# Designing a minibinder for a LuxR-family regulator

The target is a two-component transcriptional regulator of the LuxR family from Euzebya, or possibly one domain of it.

Target sequence: MISHPSLRVVIADDEPDLRLLLRMQLDRHQDFEVVGEAADGSQAVEQVKRTDAEVVVMDLLMPGTSGFEAIAMLAEQAPTVGIVAYTAVAGDFVRTEMKRIGVELVLKSGDIGPLADALRRAAPASVDS

Starting binder sequence: SIKQKIKNIKKFNVLKTALQTLKELEEDGGGEEERKIVEEIIRRILAMAKDPDFRKRLLKFLQ

The predicted pose of the binder on its target:
């Protein structure tokens, strides 16, 4: 049994049920492998570094260390990781900030499709790119 | 409060995601254990609608 290379994903969200549902949905796509989960921004940074994740699904509004803080930390500590902000709400401030720092923002909708597409876009360039 | 509104919205998004996941599992013949887990998540969130304020906000969100 030989599988395609999978995009290595960390899921960062403080809702454990959401992380479970996202894992179930991503597991149904052969091009993703969830390699870690995090309940706050600090854990997200730790998981990305420990797993060498290629992309991270980043909830912005986590208690403790926020997704905003985690994005800043990742820019220094794991600059090649692709980040998709995945948030329940996004007013003008959040949209402007994500655009300013070049992080794609996807609103939570229940449909994995837009998130999966954003993760593929955020993936680090391959050696051949 | 702002914190309570964020918590409610997060639960509403869990419910929306769970309903979509259940639909996909039923369409694709997903495992019975996965369906039971998703159904239990749905039940827990719907049980929170015993609180009238949560129920009112949930119904508005689902429109």
């Amino acid at each position: 049994m030989i599988s395609h290379p999978s995009l290595r994903v960390v899921i960062a969200d403080d809702e454990p049920d959401l992380r479970l549902l996202l894992r179930m949905q991503l597991d149904r796509h052969q091009d993703f492998e969830v390699v870690g989960e995090a309940a706050d921004g600090s854990q997200a940074v730790e998981q990305v570094k420990r797993t060498d994740a290629e992309v991270v699904v980043m909830d912005l509004l986590m208690p403790g260390t926020s997704g905003f803080e985690a994005i800043a930390m990742l820019a220094e500590q794991a600059p090649t990781v692709g980040i998709v902000a995945y948030t329940a709400v996004a007013g003008d401030f959040v949209r402007t900030e994500m655009k300013r720092i070049g992080v794609e923002l996807v609103l939570k909708s229940g449909d994995i499709g837009p998130l999966a597409d954003a993760l593929r876009r955020a993936a680090p360039a391959s050696v051949d790119s | 409060s702002i914190k309570q509104k964020i918590k409610n919205i997060k639960k509403f998004n869990v419910l929306k995601t769970a309903l979509q996941t259940l639909k996909e599992l039923e369409e694709d013949g997903g495992g019975e254990e996965e369906r039971k887990i998703v159904e239990e998540i749905i039940r827990r969130i719907l049980a929170m609608a015993k609180d009238p304020d949560f129920r009112k906000r949930l119904l508005k969100f689902l429109q």

All structures here are computed rather than measured, as is every verdict on whether an edit strengthens, weakens or maintains binding.

## The face of helix 1

Problem: What does T21V+D28E, in the binder's first helix, do to the starting design?

Solution: The predicted effect is negative. Valine cannot make threonine's hydrogen bond to target Q25, and it loses contact with target M24. E28 keeps the salt bridge to target R28 but no longer rests against it. Either edit could be responsible, and the starting design remains the reference.

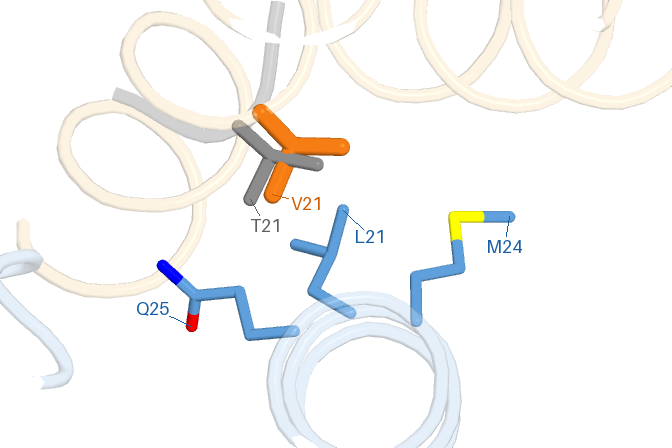
T21V beside target L21, M24 and Q25, with the old side chain gray, the new one orange and target residues blue. These views use one predicted model apiece and draw its polar contacts as dashes; a bond that most other predictions lack is treated as absent in the text.

Problem: How does N13A+E24D, which shortens two helix 1 side chains, fare?

Solution: Its predicted effect is positive, and this mutant becomes the reference. A13 touches target K108, as asparagine does. E24 lies near the like-charged target D111, whereas D24 makes a backbone hydrogen bond with target R28. Reduced repulsion may help, though the two edits are not separated.

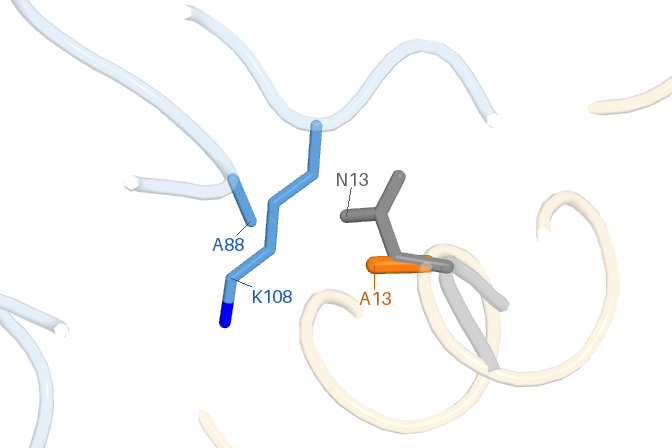
N13A beside target A88 and K108.

Problem: What follows from V14T+D28E?

Solution: The predicted effect is strongly negative. Position 14 trades contact with target E15 for target D17 and L18, while E28 preserves the contacts with target R28. Threonine resembles valine in shape, but its hydroxyl may be costly to bury.

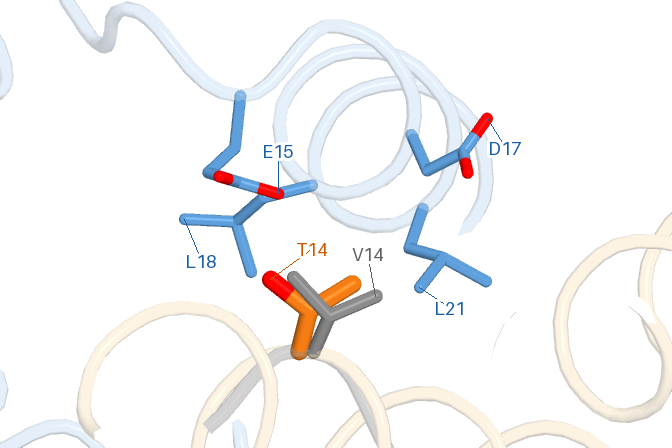
V14T among target E15, D17, L18 and L21.

Problem: What if T21V comes with L59I, in helix 3?

Solution: The predicted effect is about neutral, so the reference stands. V21 still lies against target L21 and Q25 without the hydrogen bond, suggesting that this bond is dispensable here. Neither side chain at 59 steadily reaches the target.

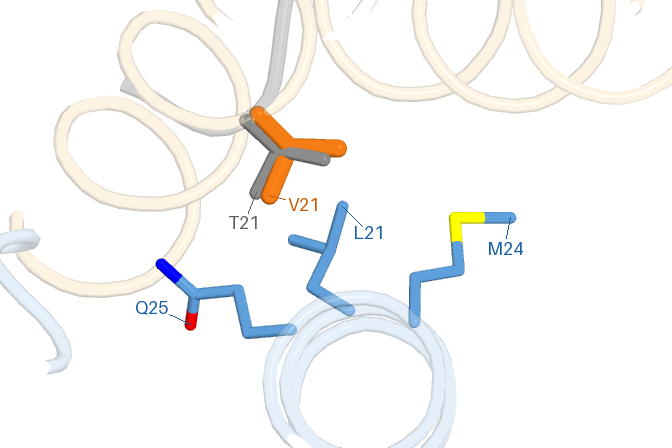
T21V with target L21, M24 and Q25.

Problem: K10M+Q20E removes a positive charge from helix 1 and adds a negative one. What happens?

Solution: This mutant has a strongly negative predicted effect. K10 forms salt bridges with target D14 and D59 and a hydrogen bond to the backbone of target L61, while methionine only grazes this acidic site. E20 keeps contact with target G110 but brings a like charge near target D111. Both edits plausibly hurt.

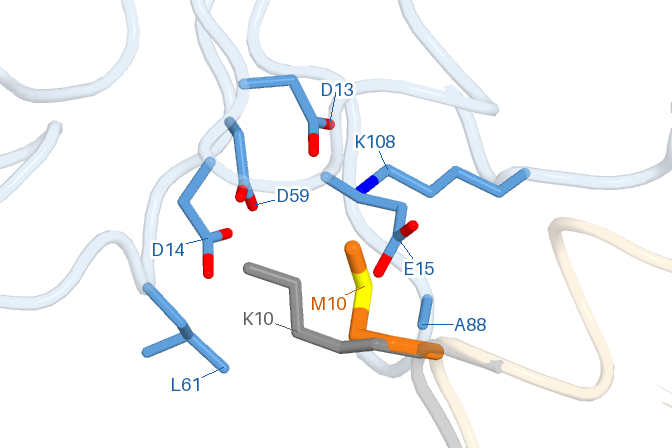
K10M among target D14, E15, D59 and L61.

Problem: Where does V14H+T21S lead?

Solution: The predicted effect is strongly negative. In the reference, V14 meets target E15, and T21 meets target L21 and Q25. The mutant cannot be placed reliably, so crowding by the larger histidine is only a guess.

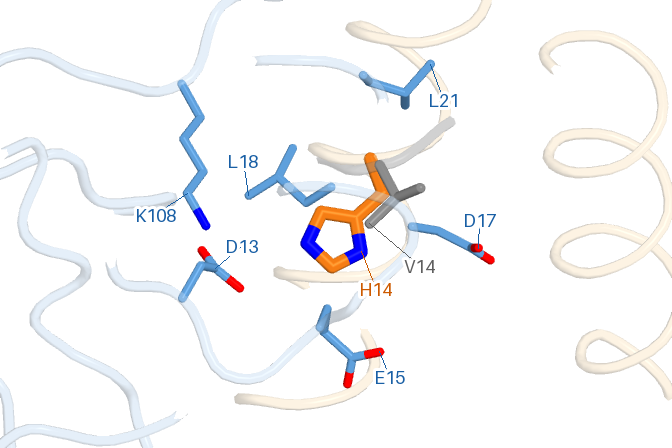
V14H among target E15, D17, L18 and L21.

## Helix 2 and the adjoining loop

Problem: How does helix 2 respond to E34I+V38Y?

Solution: The predicted effect is negative, and large. Beforehand, both positions touch target M24, and V38 also touches target L21. Tyrosine may be too bulky for that spot, but no dependable model of the mutant complex shows this.

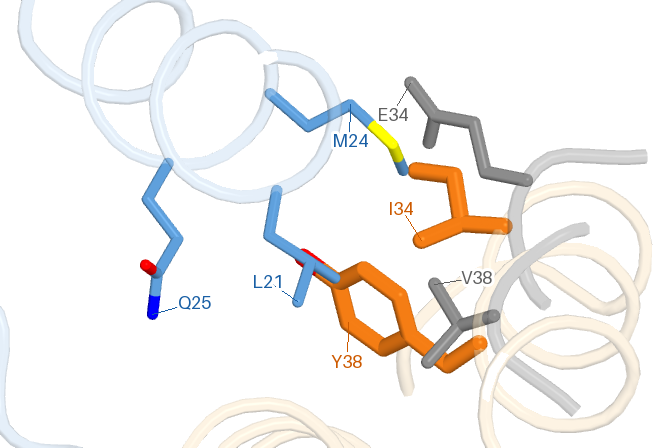
E34I+V38Y beside target L21, M24 and Q25.

Problem: What about E34N+K50G, in helix 2 and the following loop?

Solution: Here the predicted effect is positive, and both edits join N13A+E24D in the reference. N34 retains contact with target M24, and position 50 has no stable target contact either way. Elsewhere, K16 gains a hydrogen bond to the backbone of target K108, T21 reaches target M24, and D24 replaces D28 in lying against target R28. The binder may settle differently, though neither edit can be credited alone.

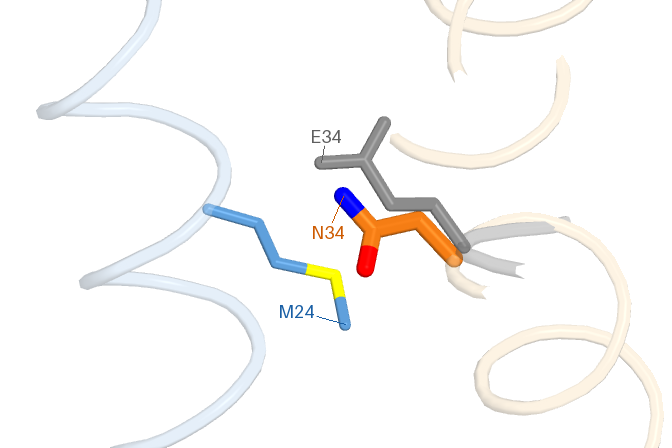
E34N beside target M24.

## Side-chain packing along helix 1

Problem: What comes of I9L+V14T, which roughly preserves side-chain sizes?

Solution: The predicted effect is strongly negative. In the reference, I9 sits against target A88, and V14 against target E15 and D17. The mutant has no trustworthy placement, so its contacts offer no explanation.

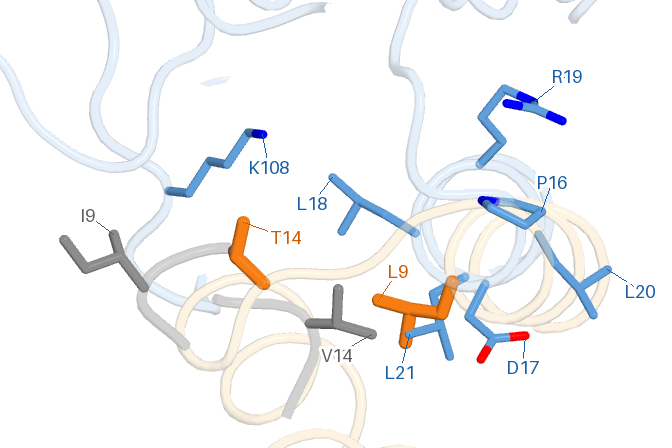
I9L+V14T laid onto the reference pose, near target D17, L18, L21 and K108.

Problem: And if I9L is paired with D28E?

Solution: The predicted effect is essentially neutral, and neither edit is kept. Position 9 shifts from target A88 to its neighbour V89. E28 holds the salt bridge to target R28 and also leans on it. Both conservative edits appear tolerable in this reference.

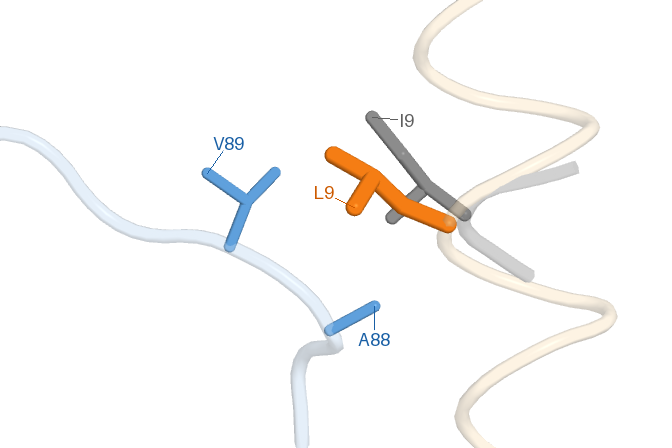
I9L beside target A88 and V89.

Problem: How does V14T+D28E do now that the reference includes E34N+K50G?

Solution: Again the predicted effect is strongly negative. Position 14 loses target E15 and D17, position 28 loses target R28, and neither finds a steady replacement. K16 also lets go of target K108, and N34 of target M24. Because D28E is tolerated alongside I9L, suspicion falls on V14T.

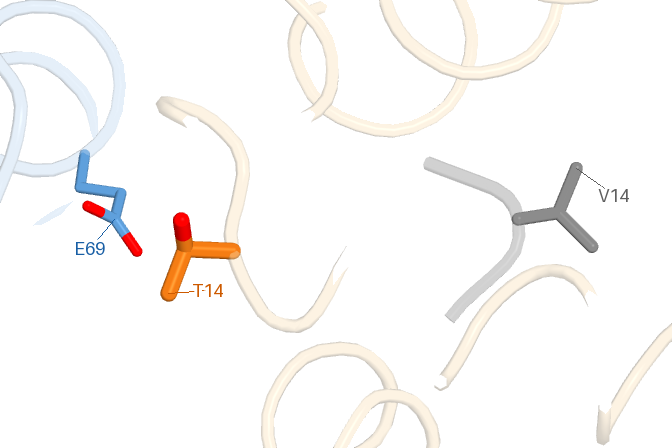
V14T near target E69, with the reference binder laid onto the mutant's pose.

Problem: What results from T21V+E40S, spanning helices 1 and 2?

Solution: The reference stays, as the predicted effect is roughly neutral. V21 keeps touching target L21, M24 and Q25, and position 40 has no lasting target contact. Hydrogen bonds from binder positions 16, 21 and 24 disappear, perhaps offset by new packing of I6 against target L61 and V14 against target L18.

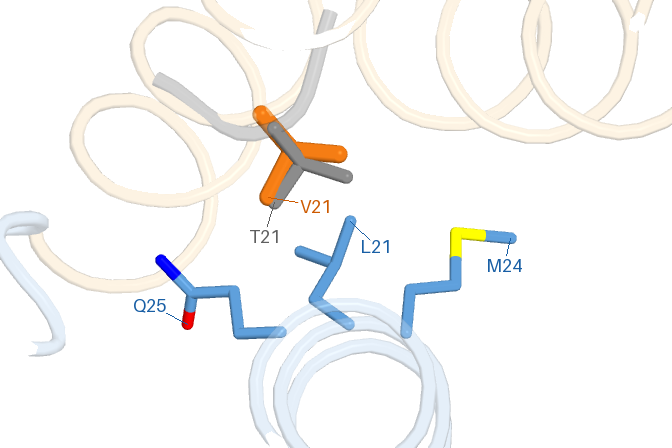
T21V next to target L21, M24 and Q25.

Problem: What does V14T+K36E, with its charge reversal in helix 2, produce?

Solution: The predicted effect is strongly negative, and the mutant's position on the target is uncertain. In the reference, K36 has no steady target partner, whereas V14 touches target E15 and D17. V14T fares badly with every companion edit, suggesting that this position needs a nonpolar side chain despite its acidic neighbours.

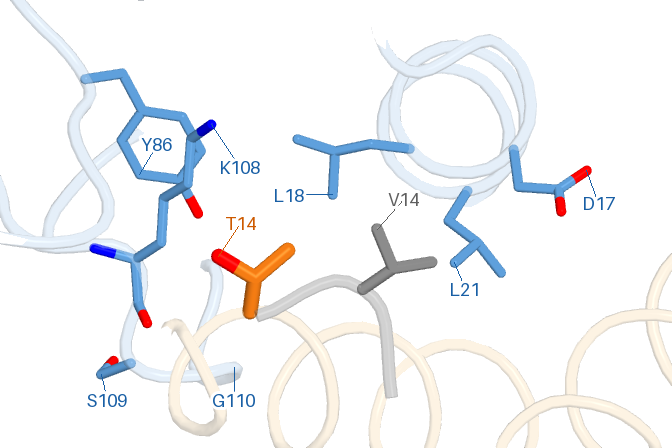
V14T laid onto the reference pose, near target D17, L18, L21 and K108.

## Charged contacts and the helix 2 face

Problem: What is the outcome of K11R+D28L, both in helix 1?

Solution: The predicted effect is negative. K11 forms a salt bridge with target E15, which arginine merely brushes despite having the same charge as lysine. L28 touches target R28 but cannot pair with its charge. D24 also loses its contacts with target Q25 and R28, and a new backbone hydrogen bond from G29 to target R28 apparently cannot compensate.

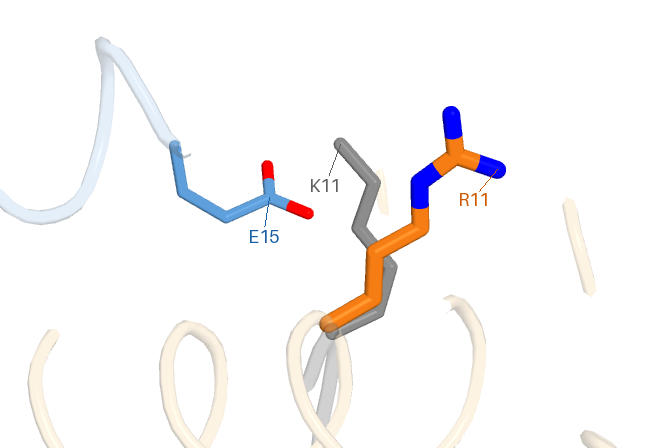
K11R beside target E15.

Problem: How does K11N+R44Y, making one residue uncharged in each of helices 1 and 2, turn out?

Solution: It has a strongly negative predicted effect. The salt bridges from K11 to target E15 and from R44 to target D17 vanish, and neither replacement makes steady contact. K10 also loses its bridge to target D59. This acidic stretch seems to need positive partners.

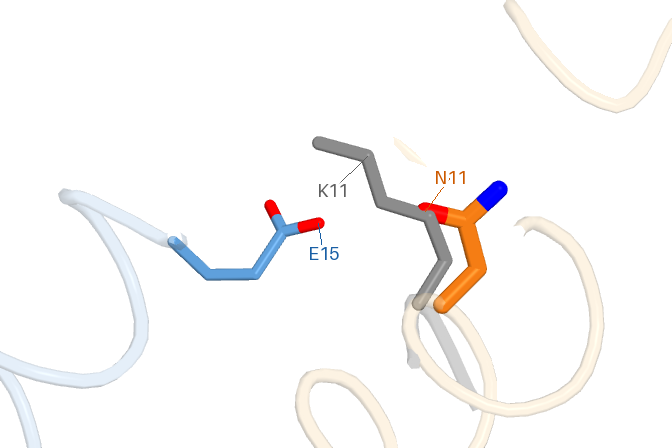
K11N beside target E15.

Problem: What does N34I+I41H do in helix 2?

Solution: The predicted effect is strongly negative. In the reference, N34 meets target M24, and I41 meets target D17 and L21. A polar ring may suit that leucine poorly, but the mutant yields no reliable complex, and isoleucine at 34 could also contribute.

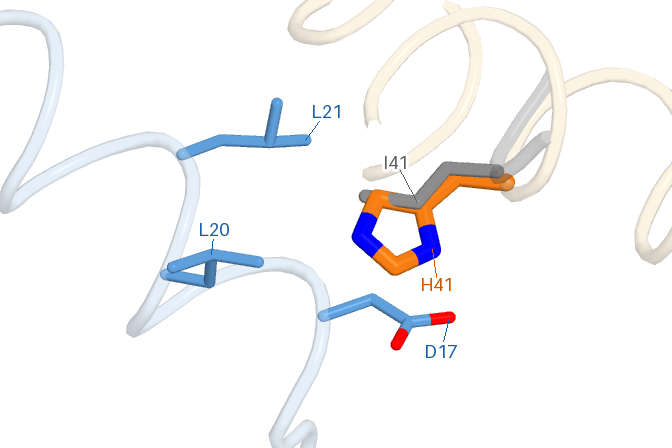
I41H among target D17, L20 and L21.

## The whole interface

The best design overall carries N13A+E24D+E34N+K50G and is predicted to bind better than the start, with a confidently modelled interface.

Final binder sequence: SIKQKIKNIKKFAVLKTALQTLKDLEEDGGGEENRKIVEEIIRRILAMAGDPDFRKRLLKFLQ

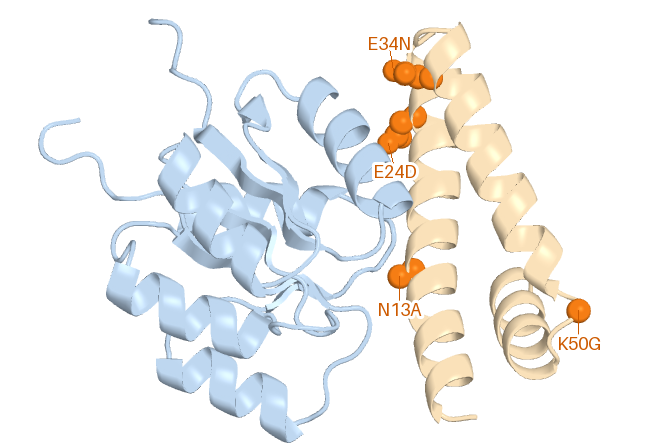
The final complex, with the target pale blue, the binder pale orange and side chains that differ from the start as orange spheres.

The predictions favor positive side chains facing the target's acids: K10 for target D14 and D59, K11 for target E15, and R44 for target D17. Target R28 calls for the opposite charge, supplied by aspartate at binder position 24 and an acid at 28.

Between these charged sites, they favor valine at 14 and aliphatic side chains at 37, 38 and 41 over target L21 and M24. Binder position 21 can take threonine or valine, although T21V+D28E sets the starting design back. Judging from paired edits, the things to avoid are polar residues at 14, rings at 38 or 41, isoleucine at 34, acids near target D111 and the loss of salt bridges.